# Tuning an antibody Fv against SpoVG, swap by swap

Target, septation protein SpoVG from a Spirochaetota bacterium: MHDIITEVRVFPKENLGKTLGFANITILDKFVVKNLRIVQGDKGIFIGMPSNKRKNGDFIDLFFPITQDARDLITNAILEKYKEISNDPSAVSS

Starting antibody Fv: VH: EVQLVESGGGLVQPGGSLRLSCAASGFFIEFQEMHWVRQAPGKGLEWVASILLKEDKIYYADSVKGRFTISADTSKNTAYLQMNSLRAEDTAVYYCARESYLDSRSGISVILYWGQGTLVTVSS VL: DIQMTQSPSSLSASVGDRVTITCRASQSISNYLAWYQQKPGKAPKLLIYSADKLFSGVPSRFSGSRSGTDFTLTISSLQPEDFATYYCQQSYSTPYTFGQGTKVEIK

Computed backbone of the complex, before any changes:
Amino acid sequence: MHDIITEVRVFPKENLGKTLGFANITILDKFVVKNLRIVQGDKGIFIGMPSNKRKNGDFIDLFFPITQDARDLITNAILEKYKEISNDPSAVSS
Amino acid sequence: EVQLVESGGGLVQPGGSLRLSCAASGFFIEFQEMHWVRQAPGKGLEWVASILLKEDKIYYADSVKGRFTISADTSKNTAYLQMNSLRAEDTAVYYCARESYLDSRSGISVILYWGQGTLVTVSS
Amino acid sequence: DIQMTQSPSSLSASVGDRVTITCRASQSISNYLAWYQQKPGKAPKLLIYSADKLFSGVPSRFSGSRSGTDFTLTISSLQPEDFATYYCQQSYSTPYTFGQGTKVEIK
């Protein structure tokens, strides 16, 4: 399977509760999706999608996977970079 | 693609020990909750143990507590189930499984990915 | 521990039939309930999560519902590939528990 995610940038954050950091992904060297959240849930880490808060208080995702394979692809790509940075802080991508 | 491959099952005498392995690919086991679930021949599913390494959370079913130990090796991306003091009622197919969040808003997670299982037979 | 009482334990049905399987929790589990299908010699496969949400790629003839601590899996028109054993499973608290299963057989 071809990996459509061609670049990942991770911005670790401390003291943000369940939010471990933020990420940007580049798709096919042509499109950037920003403001993905790296979130520690009770059952593992998941990736929060960029979203807007509507007037009624609800959130709507601006970008999201429509298949589980796509969700896993995004998650794995981001966590790979997150793991690299956690093991070597000098390897911050930007 | 997420894959889980169990190994280490076999025939063992009561009181014996086995170590099961679950080799994972397509994700990093340190960040996701891993489970062992077993199924005795002709019977239903029974949850056995879980581990979430990043949060140091480990849980066991009462039927195995004190006898089984779940662990993981992040360098091999492999989870383990050390089974000691085995009894005939531990005879089962043992599945490795991963819990996954299914949406970006959190709070909805489920055991989604399963291995094919490895058979453990405990008999004299 | 939360007990999941699943009924019936088995049923016989014909292709095209509407099939209903129920699962009752011994205490409130909110919507932390999943339904799995298992065929002989295979690992379980997820059908329904969060009590009533259809997992991606599962046919729309499958549906789930909740009324208090009573949960229902419905197959609106049974197909030949649906002959299998079905399990409910709660994930509200550890230990996770399964119903004892419902075997759906061809009549």

Residues are numbered sequentially along each chain rather than by an antibody scheme. Binder residues carry a VH or VL label, and unlabelled residues belong to the target. All structures and binding outcomes were computational estimates, and none was measured.

The site centred on a target hairpin from Gln40 to Phe46, whose turn presented Lys43 to all three VH CDRs and to VL Tyr96. A helix from Gln68 to Lys83 met CDR-H3 around Asp72 and CDR-H1 at its far end. CDR-H3 also reached a strand surface bearing Phe59 and Asp61. The starting Fv served as the first running best.

## Design 1: VH F28M

With VH F28M in CDR-H1, predicted affinity decreased. The phenylalanine had rested against Leu79, Glu80 and Lys83 on the target helix, whereas methionine reached Leu79 and Glu80 but missed Lys83. A broad, rigid ring probably covered this surface better than a flexible chain. The swap was dropped.

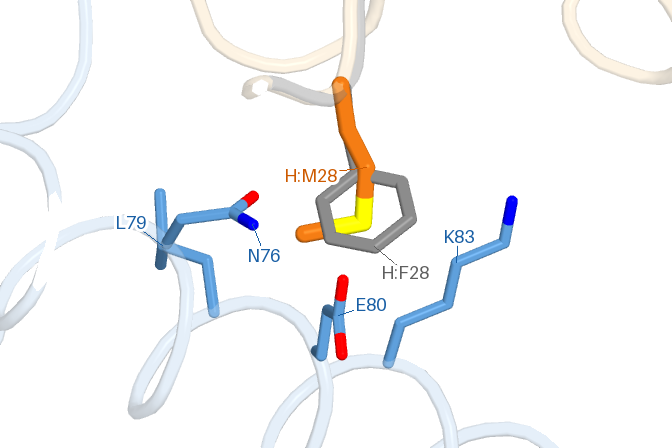
VH F28M beside target Leu79, Glu80 and Lys83, with the old side chain in gray, the new one in orange and target residues in blue. Each close-up shows one of several predicted models, with close polar atoms joined by dashes; a bond that most other predictions lack is treated as absent in the text.

## Design 2: VH Y113W

VH Y113W, at the end of CDR-H3, underperformed the starting Fv in silico by a wide margin and was discarded. Tyrosine had lain against Asp72 and hydrogen-bonded to it. The tryptophan complex could not be modelled reliably, so its contacts were unknown. The larger ring may have been hard to accommodate.

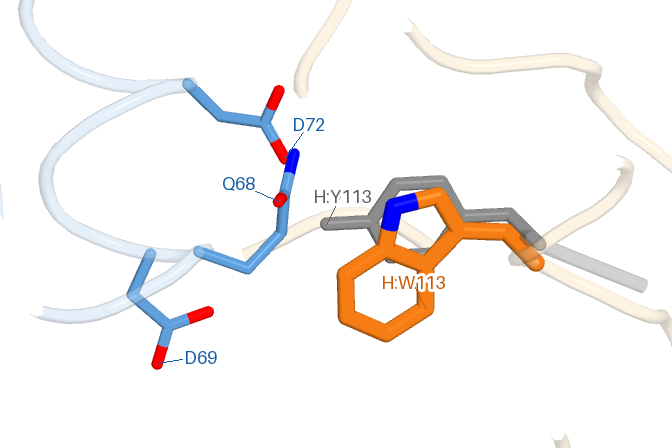
VH Y113W with target Gln68, Asp69 and Asp72.

## Design 3: VH S104D

The CDR-H3 swap VH S104D was computed to be unfavorable. Serine had touched Gly48 and Met49 and hydrogen-bonded to Asp61. Aspartate met Phe46 and Gly48 and bonded to the Met49 backbone, but brought a negative charge close to Asp61. Elsewhere, VH Glu55 gained a hydrogen bond to Gln40 and VH Phe31 lost contact with Tyr82. Repulsion between the acids plausibly outweighed the new bonds, and serine stayed.

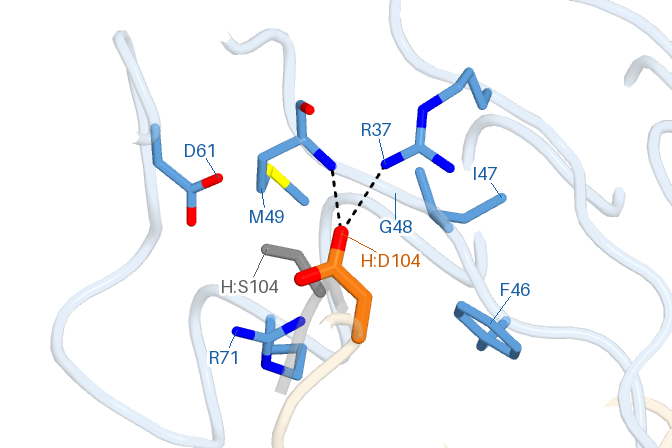
VH S104D among target Phe46, Gly48, Met49 and Asp61.

## Design 4: VH E55K

With VH E55K in CDR-H2, predicted affinity increased. Both side chains lay against Gln40, but lysine added a salt bridge to Asp42 in the hairpin turn. Replacing an acid with a base near that carboxylate likely improved the charge match. This design became the running best.

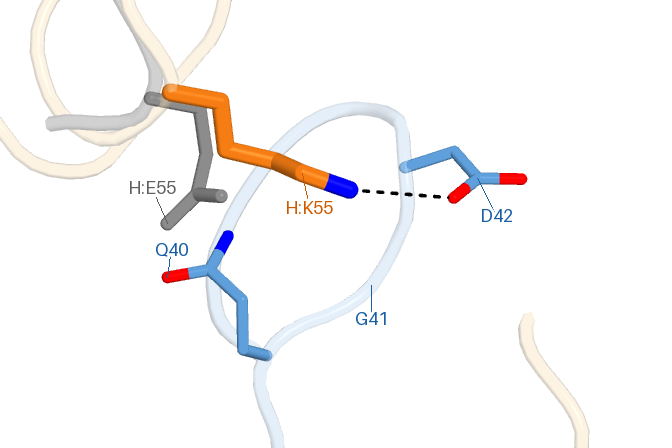
VH E55K next to target Gln40, Gly41 and Asp42.

## Design 5: VH R105I

VH R105I in CDR-H3 underperformed the running best in silico. Arginine had leaned on Phe59 while forming a salt bridge with Asp61. Isoleucine touched both residues but could not pair with the charge, suggesting that nonpolar contact alone was a poor substitute. Arginine was retained.

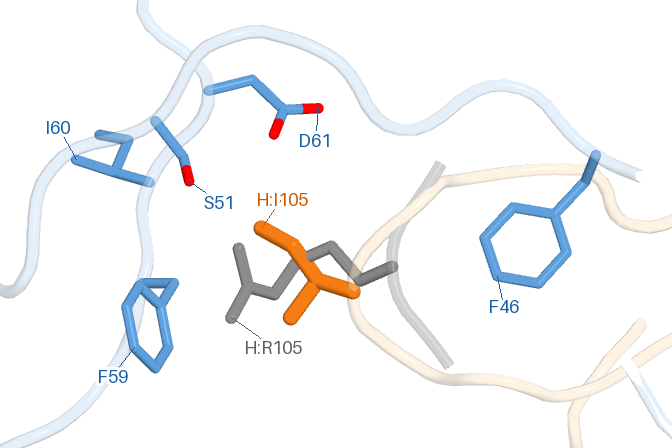
VH R105I facing target Phe59 and Asp61.

## Design 6: VH Y113F/VL Y96R

The pair VH Y113F/VL Y96R, in CDR-H3 and CDR-L3, was computed to be unfavorable. VH Phe113 still sat against Asp72 but lacked the hydroxyl that had bonded to it. VL Arg96 replaced a hydrogen bond to Lys43 with a positive charge near that lysine. Either change could have caused the decline, and neither was carried forward.

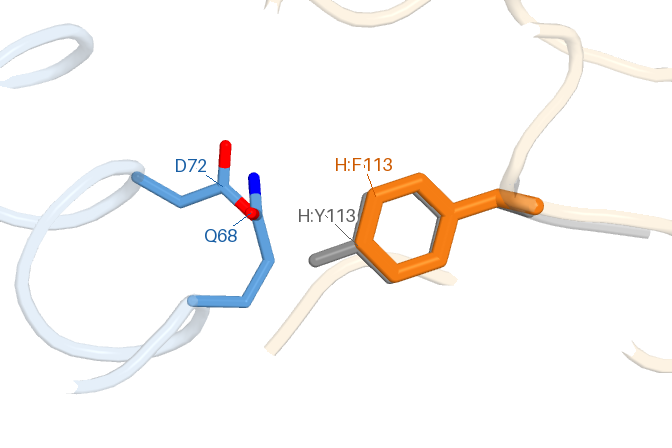
VH Y113F with target Gln68 and Asp72.

## Design 7: VL F55N

VL F55N in CDR-L2 left predicted affinity essentially unchanged. The ring had touched Gln68, while asparagine found no lasting partner. VH Ser104 also lost its packing against Gly48 and Met49. These contacts apparently contributed little, and the running best stood.

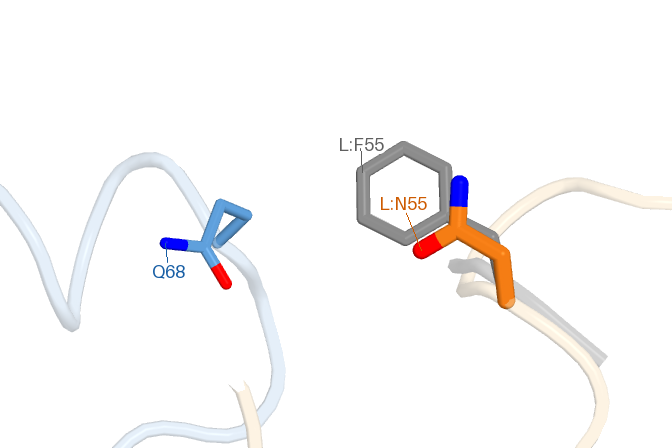
VL F55N near target Gln68.

## Design 8: VH K54N/VL Y32E

Together, VH K54N/VL Y32E, in CDR-H2 and CDR-L1, outperformed the running best in silico. VH Lys54 had only grazed Leu20, Gln40, Ile45 and Tyr82, whereas the shorter asparagine hydrogen-bonded to Gln40. VL position 32 made no consistent target contact before or after.

Elsewhere, VH Leu52 regained a contact with Gly44 that had lapsed in design 4, VH Arg105 gained a hydrogen bond to Ser51, and VH Lys55 lost its salt bridge to Asp42. The amide pairing with Gln40 offered a plausible explanation, but neither swap was tested alone. Both joined VH E55K in the running best.

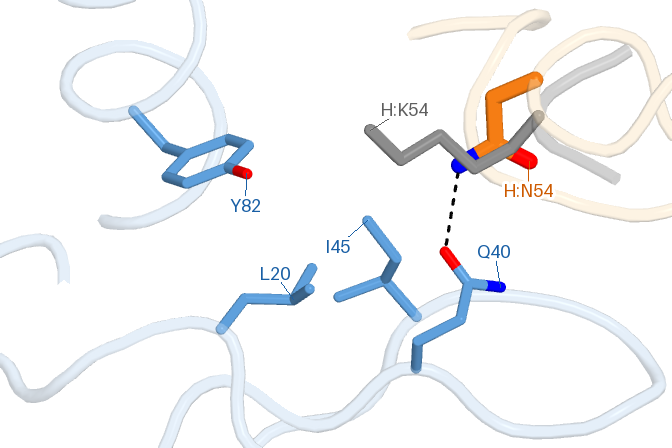
VH K54N among target Leu20, Gln40, Ile45 and Tyr82.

## Design 9: VH R105G

Predicted affinity decreased with VH R105G. Although it sat near the like-charged Arg37, the arginine had engaged Ser51, Phe59 and Asp61. Glycine gave up all of these contacts and may also have loosened CDR-H3. The swap was set aside.

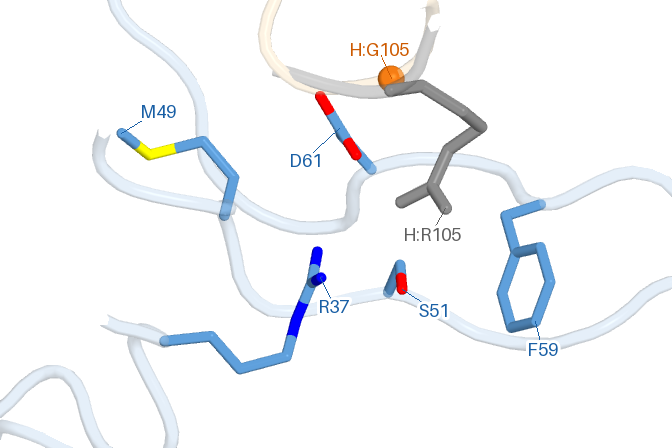
VH R105G with target Arg37, Ser51, Phe59 and Asp61.

## Design 10: VH F28S/R105Y

VH F28S/R105Y was computed to be strongly unfavorable. VH Ser28 merely brushed Lys83 where the ring had covered Leu79, Glu80 and Lys83, and VH Glu30 lost its packing against Lys83. VH Tyr105 touched Phe59 and Asp61 without the salt bridge or the bond to Ser51. The cost could not be divided between the swaps, though each echoed earlier losses at its position. Both were dropped.

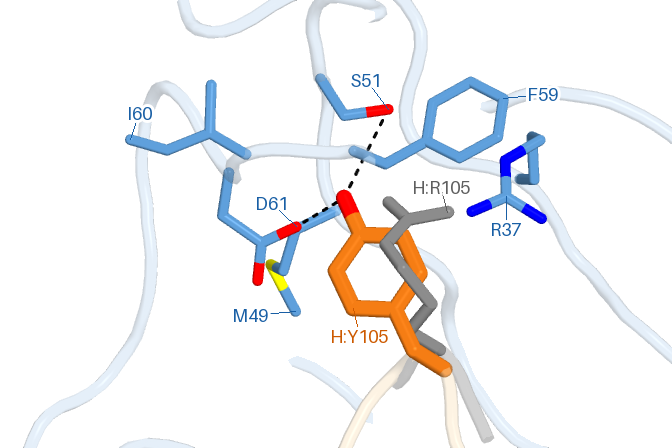
VH R105Y beside target Ser51, Phe59 and Asp61.

## Design 11: VH F27Y/VL F55Q

VH F27Y/VL F55Q performed on a par with the running best in silico. In CDR-H1, either ring at VH position 27 only skimmed Asn76. VL Gln55 let go of Gln68, and the salt bridge from VH Arg98 to Asp72 also disappeared, with no evident net cost. Neither swap was kept.

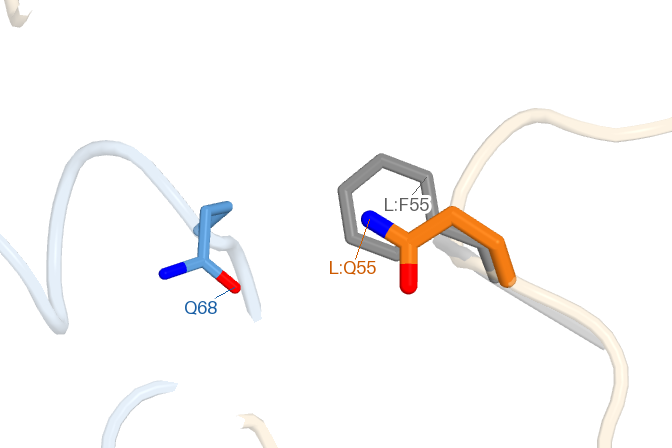
VL F55Q near target Gln68.

## Design 12: VH L52S

After VH L52S in CDR-H2, predicted affinity decreased sharply. Leucine had pressed against Lys43 and Gly44, while serine made no stable contact. Farther away, VH Phe28 lost touch with Leu79. Glycine leaves the target backbone exposed to close packing, so leucine's bulk may have helped seat the whole turn. Leucine stayed.

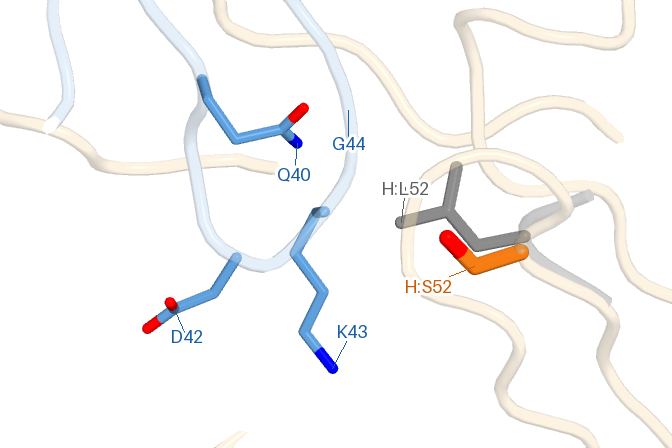
VH L52S with target Gln40, Asp42, Lys43 and Gly44.

## Design 13: VH G26R/VL F55Y

The combination VH G26R/VL F55Y was computed to be roughly neutral. Like glycine before it, VH Arg26 in CDR-H1 made only glancing contact with Asn76, and VL Tyr55 touched Gln68 more lightly than phenylalanine had. A new hydrogen bond from VH Lys57 to the Asp42 backbone brought no net gain. The running best was unchanged.

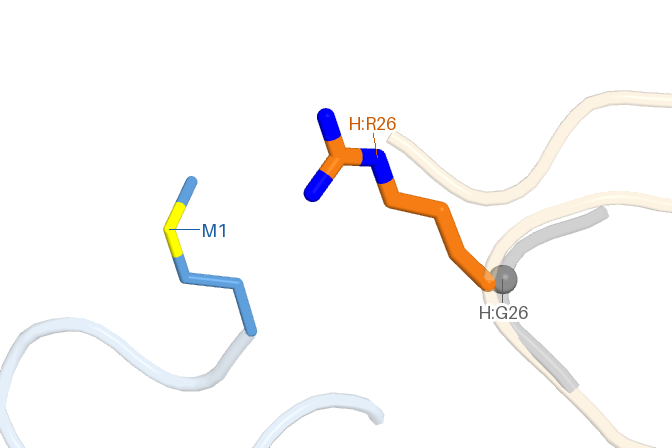
VH G26R with target Met1.

## Design 14: VH E99Q

Predicted affinity held steady with VH E99Q in CDR-H3. Glutamine lay against Lys43 as glutamate had, but the lysine's other partners changed. It lost its salt bridge with VH Glu33, its contact with VH Ser109 and its hydrogen bond with VL Tyr96, and gained a bond to the VL Ser91 backbone. The pocket seemed able to hold Lys43 in more than one way. The swap was not adopted.

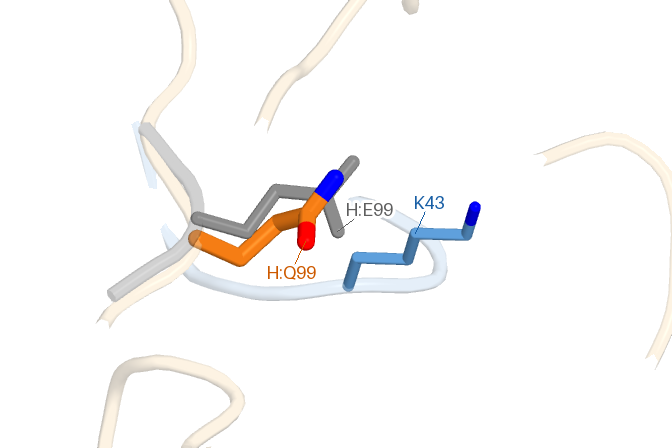
VH E99Q beside target Lys43.

## Design 15: VH E33L

The CDR-H1 swap VH E33L was computed to be favorable. Leucine preserved the packing and the main-chain hydrogen bond with Lys43 but gave up the salt bridge. VH Glu99 formed one instead, while VH Leu52 lost contact with that lysine.

One acid may have been enough to balance Lys43, leaving leucine to flank its hydrocarbon stem without the cost of burying another carboxylate. The swap was carried into the running best.

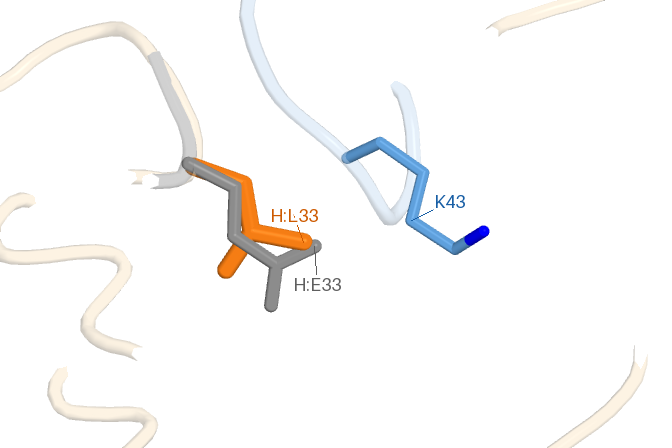
VH E33L beside target Lys43.

## Design 16: VH V110A

VH V110A in CDR-H3 roughly matched the running best in silico. Neither valine nor alanine made a persistent target contact, so trimming the side chain apparently took nothing from the interface. Valine was retained.

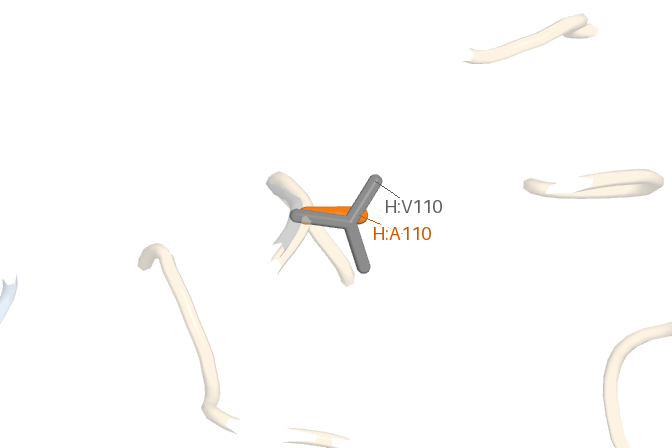
VH V110A, with no target residue close enough to be drawn.

## Design 17: VH M34I

VH M34I in CDR-H1 made little difference to predicted affinity. Although adjacent to VH Leu33, neither methionine nor isoleucine engaged the target, and the exchange of one hydrophobic side chain for another appeared to be tolerated. Methionine stayed.

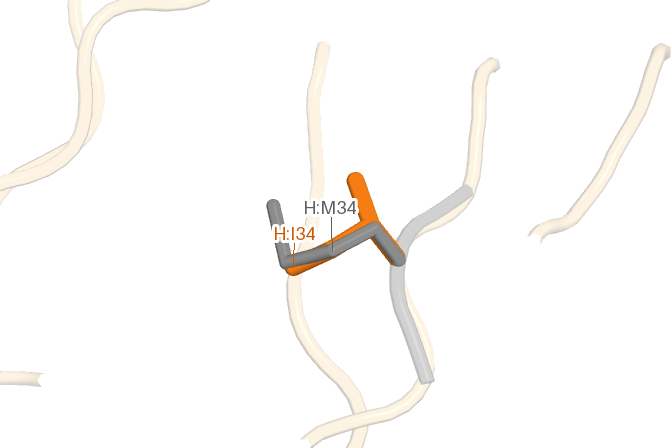
VH M34I, with no target residue near enough to show.

## The final design

The overall best was design 15, carrying VH E33L/K54N/E55K and VL Y32E. It far outperformed the starting Fv in silico, and its interface was modelled with confidence.

Final sequence: VH: EVQLVESGGGLVQPGGSLRLSCAASGFFIEFQLMHWVRQAPGKGLEWVASILLNKDKIYYADSVKGRFTISADTSKNTAYLQMNSLRAEDTAVYYCARESYLDSRSGISVILYWGQGTLVTVSS VL: DIQMTQSPSSLSASVGDRVTITCRASQSISNELAWYQQKPGKAPKLLIYSADKLFSGVPSRFSGSRSGTDFTLTISSLQPEDFATYYCQQSYSTPYTFGQGTKVEIK

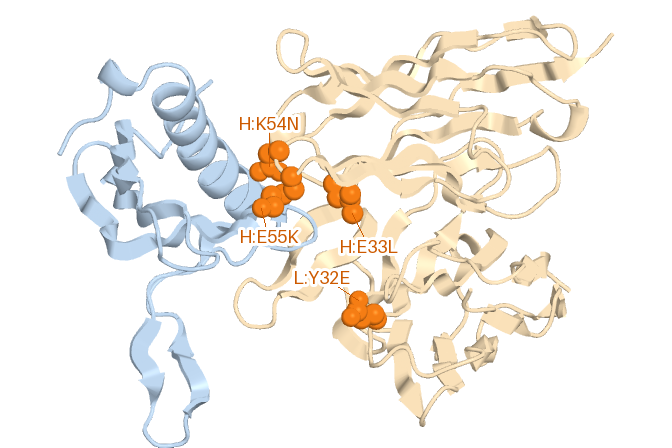
The whole final complex, with the target in pale blue, the binder in pale orange and the side chains that differ from the start as orange spheres.

## What SpoVG wants from a binder

At the hairpin, the predictions favored nonpolar bulk around the turn and an acidic partner for Lys43. VH Leu33 flanked the lysine, VH Glu99 paired with it, VL Tyr96 hydrogen-bonded to it, and VH Leu52 covered Gly44. VH Phe31, VH Gln32 and VH Tyr101 bonded to the hairpin backbone but were never varied. Near Gln40 and Asp42, lysine was preferred to glutamate at VH 55, while asparagine at VH 54 was supported only in combination with VL Glu32.

Along the helix, the models preferred phenylalanine at VH 28 against Leu79, Glu80 and Lys83, and tyrosine at VH 113 against Asp72. On the strand, they favored arginine at VH 105, which both covered Phe59 and paired with Asp61. VH positions 26, 27, 34 and 110 and VL position 55 tolerated the swaps tried without offering a gain.

The predictions argued against shrinking VH Leu52 to serine, enlarging VH Tyr113 to tryptophan, and removing the ring at VH 28 or the charge at VH 105. They also disfavored an acid at VH 104 beside Asp61 and, on the weaker evidence of a paired swap, a base at VL 96 beside Lys43.